Designing an antibody Fv against a Bacillales methyltransferase

The target is a methyltransferase from Bacillales, possibly a single domain of it: MARKISLYVDVPAVGQTLNFLVPGSMKVGNIIDLIVKIIHEEFHGIQAKKRGLMLVDTKNKVILNKNFNCLELDIHDGSNLMLM

The starting antibody Fv is: VH: DVQLQESGPGLVKPSQSLSLTCSVTGYSNSSDTYYSWIRQFPGNKLEWMGYINGGGSTNFNPSLKSRFSITRDTSKNQFFLKLNSVTTEDTATYYCTRFIIFLPSSLFWGQGTSVTVSS VL: DIQLTQTTSSLSASLGDRVTISCRASQDIYRYLNWYQQKPDGTVKLLIYYASNLKSGVPSRFTASGSGRDYSLAISNLEQEDIATYFCQQFDKYPYTFGGGTKLEIK

Structure prediction before any mutation:
Amino acid sequence: MARKISLYVDVPAVGQTLNFLVPGSMKVGNIIDLIVKIIHEEFHGIQAKKRGLMLVDTKNKVILNKNFNCLELDIHDGSNLMLM
Amino acid sequence: DVQLQESGPGLVKPSQSLSLTCSVTGYSNSSDTYYSWIRQFPGNKLEWMGYINGGGSTNFNPSLKSRFSITRDTSKNQFFLKLNSVTTEDTATYYCTRFIIFLPSSLFWGQGTSVTVSS
Amino acid sequence: DIQLTQTTSSLSASLGDRVTISCRASQDIYRYLNWYQQKPDGTVKLLIYYASNLKSGVPSRFTASGSGRDYSLAISNLEQEDIATYFCQQFDKYPYTFGGGTKLEIK
């Protein structure tokens, strides 16, 4: 089983911070799509299909490049992100 | 919340097959969603039996895979276990679970169904 | 297979106490560990996921920590509703495996 990275993602649309375990090789764009799908299916009545969503590293105030994965962006276990 | 409910016979004779159904609210065909069977023996020992995911891929505990299978009916939001050639050692409470592999907080258990294997 | 050992099979404590339940893995499981509560009626719910994260709706008097092979669940300000058996479970490698459980009784 490939090692996963724990991300704490603040999702304002849900009003919660959720812990996701994703492969470190998953591109940020795919992580965003995954989170949107999960929000739609698990949080009934929440709209999560907005275009232009970004993952932001809230400590460093950096928008994560959708074409890179967490390993390439030096995103580690326990990183705090926001989906906005 | 996701709700899971097991159903099936509570008594099965040795050498016969055990069949159980799990009905799931919020059933998903996503390969990220995993549907599992877990059993608890008398004396409280828990054993993970295996999964089927929304894409149809399976993985079974090696101790059971020759006797054990999981199937699903996506039209009814159900998945099933079948355990062949049961003995009294298969007497247990059987639970189904569901979770999204990337969201560990999504894990829910069914209520459990008691199965006795006895002649 | 990865073995999980809960060395304390039964624990008795008083209302208001703090207790700690241990779980040791046979190898590093990289925090891929859940804690479950099984009530006397057989119902099971997730308490803690990925070693230390509290499931929504679980009282904050439940806490957990650990890394490598060693993990623990702590329950503070014990209440009557905490009478249950507590299991750890690893999800690092298949087959997934469980600890033997720790039964908590309140006197």
């Amino acid at each position: 089983m490939a090692r996963k990275i724990s991300l704490y993602v603040d999702v304002p649309a849900v009003g919660q911070t959720l812990n996701f375990l994703v492969p470190g090789s998953m591109k940020v764009g795919n992580i965003i799509d995954l989170i949107v799908k999960i929000i739609h299916e698990e949080f009934h009545g929440i709209q999560a299909k907005k275009r232009g969503l970004m993952l932001v590293d809230t400590k460093n105030k950096v928008i994560l490049n959708k074409n890179f994965n967490c390993l390439e962006l030096d995103i580690h276990d326990g990183s705090n992100l926001m989906l906005m | 919340d996701v709700q899971l409910q097991e159903s099936g016979p509570g008594l099965v004779k040795p050498s016969q097959s055990l069949s159980l159904t799990c009905s799931v609210t919020g059933y998903s065909n996503s390969s990220d969603t995993y549907y599992s069977w877990i059993r608890q023996f008398p004396g409280n020992k828990l054993e993970w039996m295996g999964y089927i995911n929304g894409g149809g891929s399976t993985n079974f505990n090696p101790s059971l895979k020759s006797r054990f299978s999981i199937t699903r009916d996506t039209s009814k939001n159900q998945f099933f276990l079948k355990l062949n050639s049961v003995t009294t050692e298969d007497t247990a409470t059987y639970y189904c679970t569901r979770f999204i592999i990337f969201l560990p907080s999504s894990l829910f258990w069914g209520q459990g169904t008691s199965v006795t294997v006895s002649s | 297979d990865i073995q999980l050992t809960q060395t304390t099979s039964s624990l008795s404590a008083s209302l208001g106490d703090r207790v700690t339940i241990s779980c040791r893995a046979s190898q590093d499981i990289y925090r891929y560990l859940n804690w479950y509560q099984q009530k006397p009626d057989g119902t099971v719910k997730l308490l803690i996921y990925y070693a230390s994260n509290l499931k929504s709706g679980v009282p904050s008097r439940f806490t957990a920590s650990g890394s490598g092979r060693d993990y623990s669940l702590a329950i503070s300000n014990l209440e009557q509703e905490d009478i249950a058996t507590y299991f750890c479970q690893q999800f690092d490698k298949y087959p997934y495996t469980f600890g033997g459980g720790t039964k908590l009784e309140i006197k």

The site combines a helical face of the target (L34, K37, I38, E41 and E42) with strand residues (S6, Y8 and L18 to L21) and nearby loops carrying R3, K4 and D77. At the start, CDR-H3 spans helix and strand, with heavy F102 forming a backbone hydrogen bond to target L21. CDR-H1 meets the helix, while the light chain covers strands and loops.

Antibody residues are marked heavy or light and numbered sequentially along each chain. All structures and outcomes here are computed rather than measured, so real binding may differ.

1. Heavy P104G with light Y96F is predicted to weaken binding greatly. The proline rests against target L21, whereas light Y96 has no steady contact. Glycine may lose that packing and loosen CDR-H3, but the mutant cannot be placed reliably on the target, and neither change is tested alone. The starting design remains the running best.

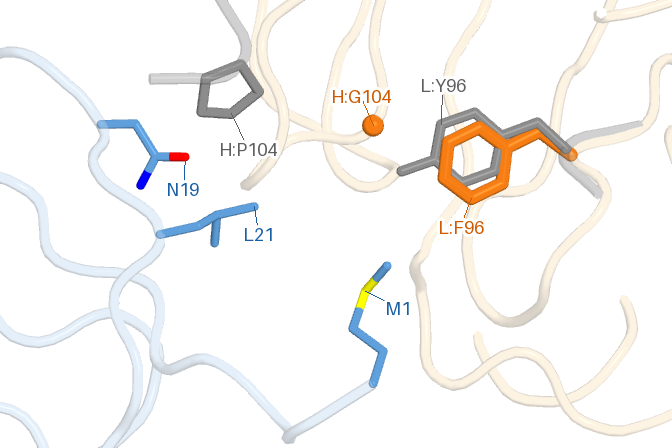
Heavy P104G and light Y96F are overlaid on the earlier pose near target N19 and L21, with old side chains gray, new ones orange and target residues blue. The close-ups each come from a single predicted structure, whose polar contacts are dashed; the text goes by what most predictions agree on, which may be fewer bonds.

2. Heavy I100N makes a far better predicted binder and becomes the running best. Isoleucine lies against target I38 and E42, and asparagine keeps only the I38 contact. Heavy L103 now also reaches I38, and light N53 gains a hydrogen bond to target N19. A polar amide probably suits the acidic edge of the helix better than a hydrocarbon does.

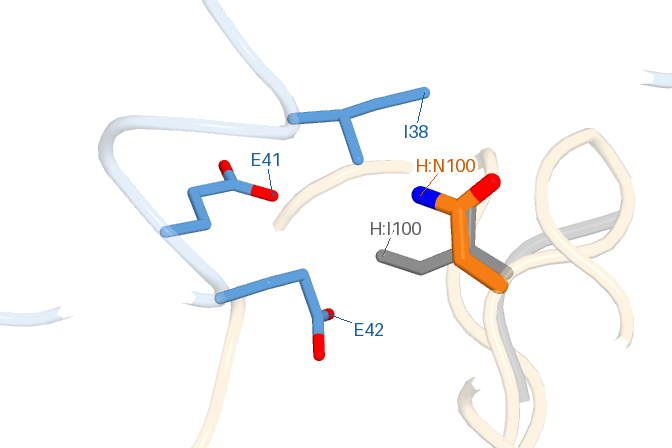
Heavy I100N is shown beside target I38, E41 and E42.

3. With heavy S30I and N100F, the mutant is much less likely to bind, by the model, and both changes are dropped. Phenylalanine still touches target I38, while isoleucine trades the serine's hydrogen bond to target K37 for packing against K37 and E41. The salt bridge from heavy D32 to K37 and the hydrogen bond from heavy S28 to E41 also disappear. Together, the hydrophobic replacements seem to disrupt a polar network.

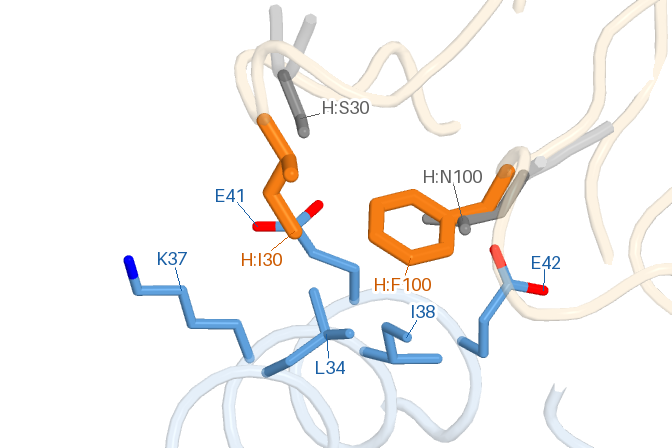
Heavy S30I and N100F appear with target K37, I38, E41 and E42.

4. Heavy L103N with light Y50H is predicted to weaken binding sharply, so the running best stands. The leucine contacts target F20 and I38, and the tyrosine lies against target S6 and L21 while hydrogen bonding to D77. The mutant has no dependable pose. Loss of nonpolar packing at either position is a plausible cause.

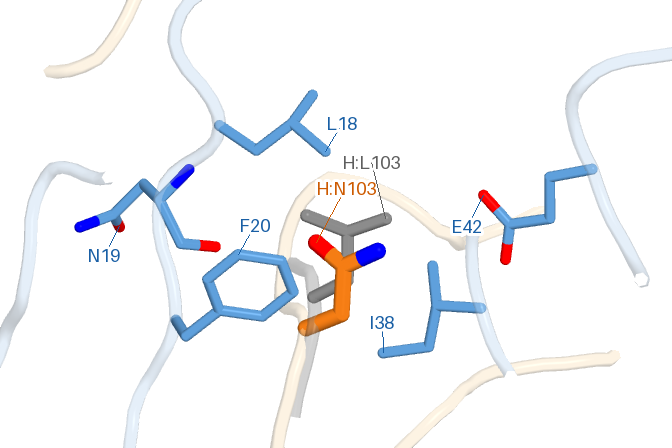
Heavy L103N is shown near target L18, F20 and I38.

5. Light Y30T and Y49H leave predicted binding about the same and are not retained. Threonine keeps the contact with target R3 and adds hydrogen bonds to it, while histidine meets target N19 as tyrosine does. Gains and losses elsewhere may cancel: light N53 bonds to target S6, for example, but light Y32 leaves target L21. Neither changed position appears to require tyrosine.

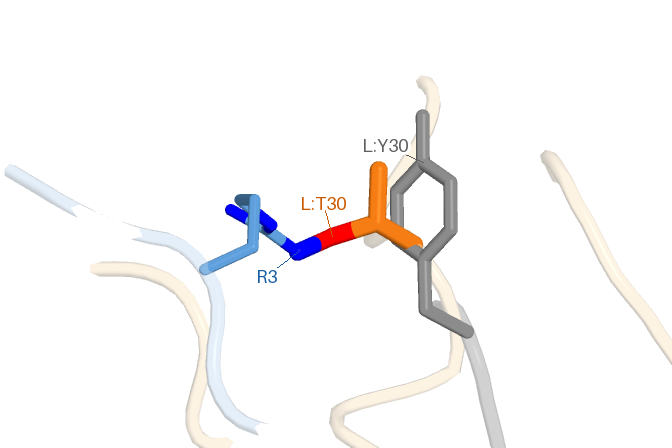
Light Y30T is drawn with target R3.

6. Heavy G26A makes no appreciable difference to predicted binding, and the running best keeps glycine. Neither residue contacts the target steadily, so the added methyl group probably has nothing to engage.

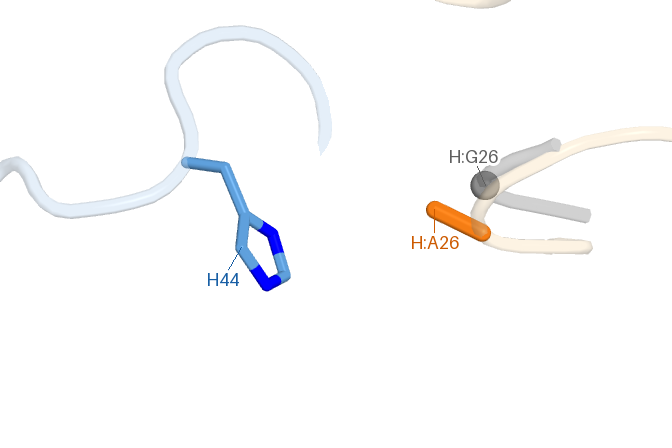
Heavy G26A appears with target H44.

7. Heavy R98A with light Y32M gives a far poorer predicted binder, which is set aside. Alanine removes the arginine's salt bridge to target E42. Methionine preserves the tyrosine's packing against target L21 but loses its contact with R3 and its hydrogen bond to the K4 backbone. Either lost polar link could matter, and new packing by heavy Y27 and S28 against the helix does not appear to compensate.

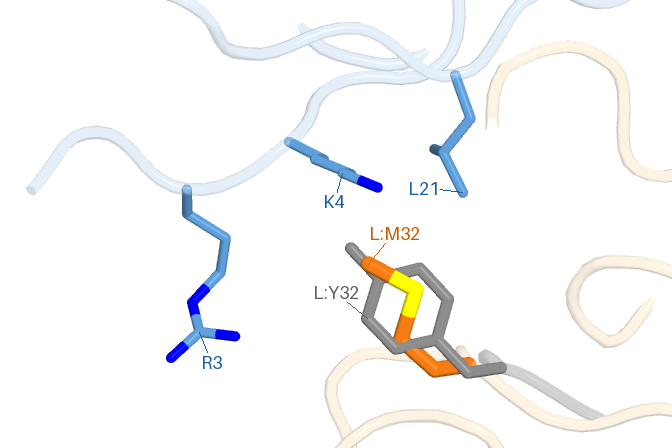
Light Y32M is shown with target R3, K4 and L21.

8. Heavy S30T and L103E make the Fv far less likely to bind, by the model, and are discarded. No reliable pose emerges. Threonine could in principle keep the serine's hydrogen bond to target K37, so suspicion falls on glutamate, which would put a charge where leucine meets nonpolar target F20 and I38.

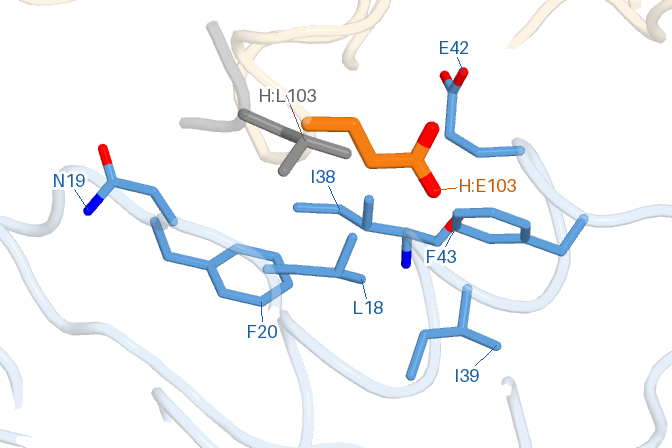
Heavy L103E is overlaid on the earlier pose near target F20, I38, E42 and F43.

9. For heavy L103T with light Y30W, the prediction is much weaker binding, and the running best is unchanged. Threonine still touches target F20 and I38, though it offers less nonpolar surface than leucine. Tryptophan loses the tyrosine's contact with target R3, and light N53 no longer bonds to target N19. Mutants 4 and 8 also suggest a preference for heavy L103, although each includes another change.

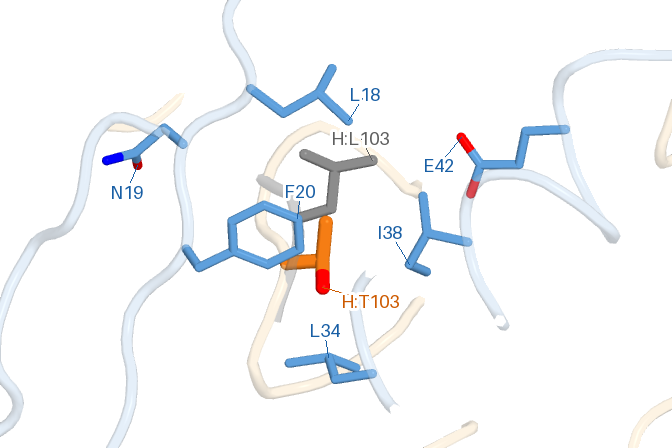
Heavy L103T is drawn beside target F20, L34 and I38.

10. Heavy D32T with heavy S106Y is a poorer predicted binder and is not carried forward. Threonine gives up the salt bridge to target K37 and only grazes the helix. Tyrosine packs against target E42 and F43, where serine scarcely reaches E42. The added packing may be outweighed by losing both the salt bridge and the bond from light N53 to target N19.

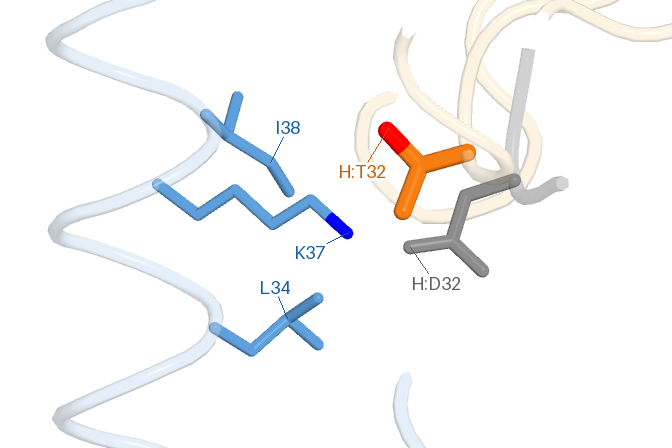
Heavy D32T appears beside target L34, K37 and I38.

11. Light Y50N is predicted to weaken binding, so tyrosine stays. Asparagine still touches target L21 and finds a hydrogen bond to N19, but loses the contact with S6 and the bond to D77. Heavy F102 also leaves target P23, and light Y32 leaves L21. This single change suggests that the tyrosine's reach matters, letting it cover the strands and bond to the loop at once.

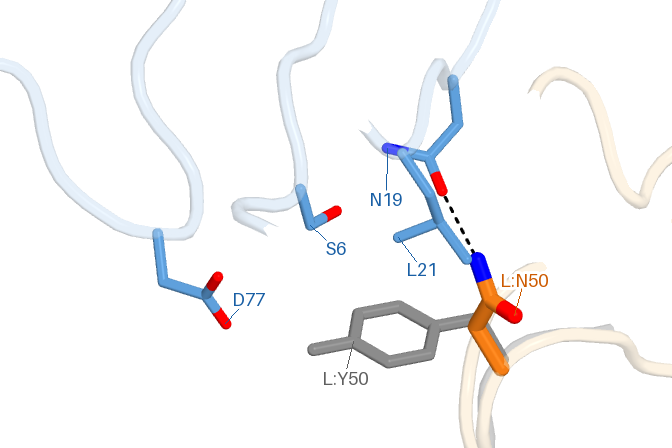
Light Y50N is shown among target S6, N19, L21 and D77.

12. With heavy P104W, the mutant is about as likely to bind as the running best, by the model, and proline is kept. Both rings lie against target L21, although the mutant loses the contact of light Y32 with L21 and the bond from light N53 to target N19. Proline itself thus seems dispensable if its replacement can pack here, which the glycine of mutant 1 is poorly equipped to do.

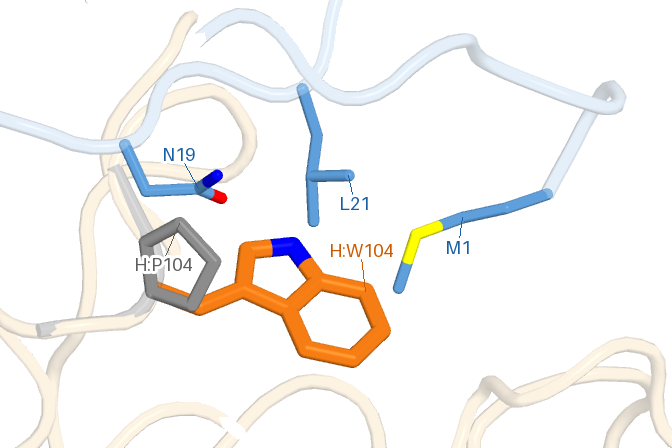
Heavy P104W is drawn near target M1, N19 and L21.

13. Heavy N100I and I101E yield a poorer predicted binder, and the pair is dropped. Glutamate forms a salt bridge with target K4, which heavy I101 only brushes. Restoring heavy I100 brings back packing against target E42 and removes the neighboring contacts gained in mutant 2. Given that earlier result, the reversion is the likelier cause.

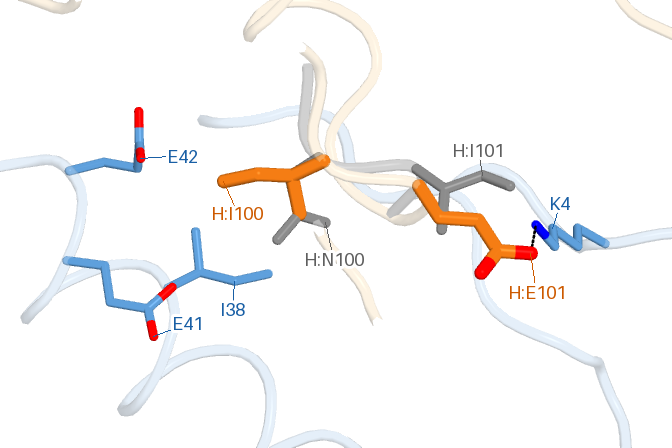
Heavy N100I and I101E appear with target K4, I38, E41 and E42.

14. Heavy T33I and I101E are predicted to strengthen binding, and this mutant becomes the running best. Glutamate again pairs with target K4, while heavy N100 shifts from touching target I38 to hydrogen bonding with E42. Heavy I33, like the threonine, hardly reaches the helix. Heavy S30 gains a bond to target E41, but heavy D32 now sits close to that like charge. The new salt bridge plausibly helps, though its share cannot be separated from that of heavy T33I.

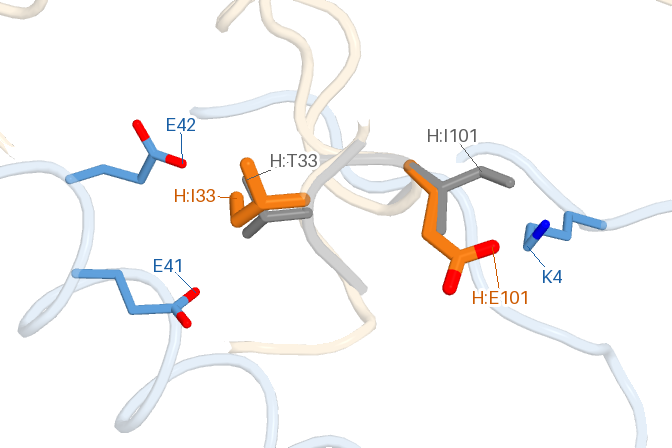
Heavy T33I and I101E are shown with target K4, E41 and E42.

15. Heavy D32Y with light N53I is more likely to bind, by the model, and both changes join the running best. Tyrosine gives up the salt bridge to target K37 but lies across L34, K37 and I38, and replaces the likely repulsion from E41 with a hydrogen bond. Isoleucine loses the asparagine's hydrogen bond to target Y8 while packing against both Y8 and N19. Broader packing and relief of the charge clash may each contribute.

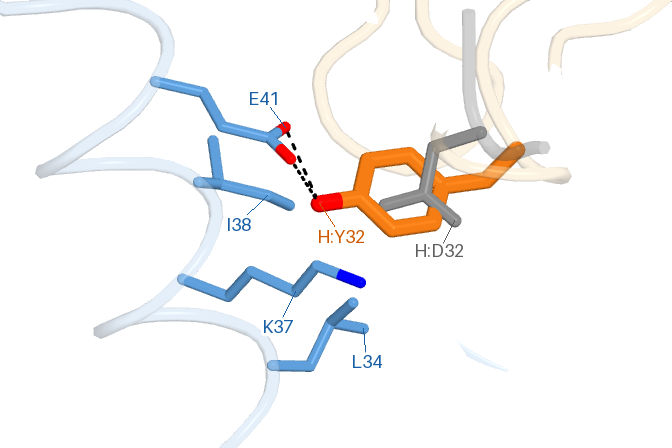
Heavy D32Y is drawn against target L34, K37, I38 and E41.

Mutant 15 is the best design overall, a far better predicted binder than the start, with a confidently modelled interface. It carries heavy D32Y, T33I, I100N and I101E, together with light N53I.

Its sequence is: VH: DVQLQESGPGLVKPSQSLSLTCSVTGYSNSSYIYYSWIRQFPGNKLEWMGYINGGGSTNFNPSLKSRFSITRDTSKNQFFLKLNSVTTEDTATYYCTRFNEFLPSSLFWGQGTSVTVSS VL: DIQLTQTTSSLSASLGDRVTISCRASQDIYRYLNWYQQKPDGTVKLLIYYASILKSGVPSRFTASGSGRDYSLAISNLEQEDIATYFCQQFDKYPYTFGGGTKLEIK

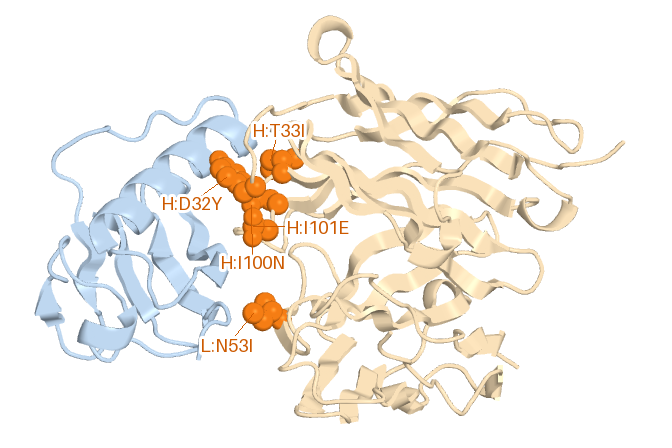
The final complex shows the target in pale blue and the Fv in pale orange, with side chains that differ from the start as orange spheres.

Against this target, the predictions favor a nonpolar center. Heavy F102 contacts target L34 and bonds to the L21 backbone, heavy L103 covers target F20 and I38, and a proline or tryptophan at heavy 104 joins light F91 against target L21.

Around that center, they favor complementary charges and hydrogen bonds. Heavy R98, N100 and S106 engage target E42, heavy E101 pairs with target K4, and light D92 with target R3. Tyrosines suit places that offer both packing and a polar partner: heavy Y32 at target E41, light Y32 at the target K4 backbone, and light Y50 at target D77.

The clearest things to avoid are isoleucine at heavy 100 and shortening light Y50 to asparagine. Paired changes also argue, less directly, against phenylalanine at heavy 100, polar or charged residues at heavy 103, glycine at heavy 104, and removing the polar groups of heavy S30, heavy R98 or light Y32.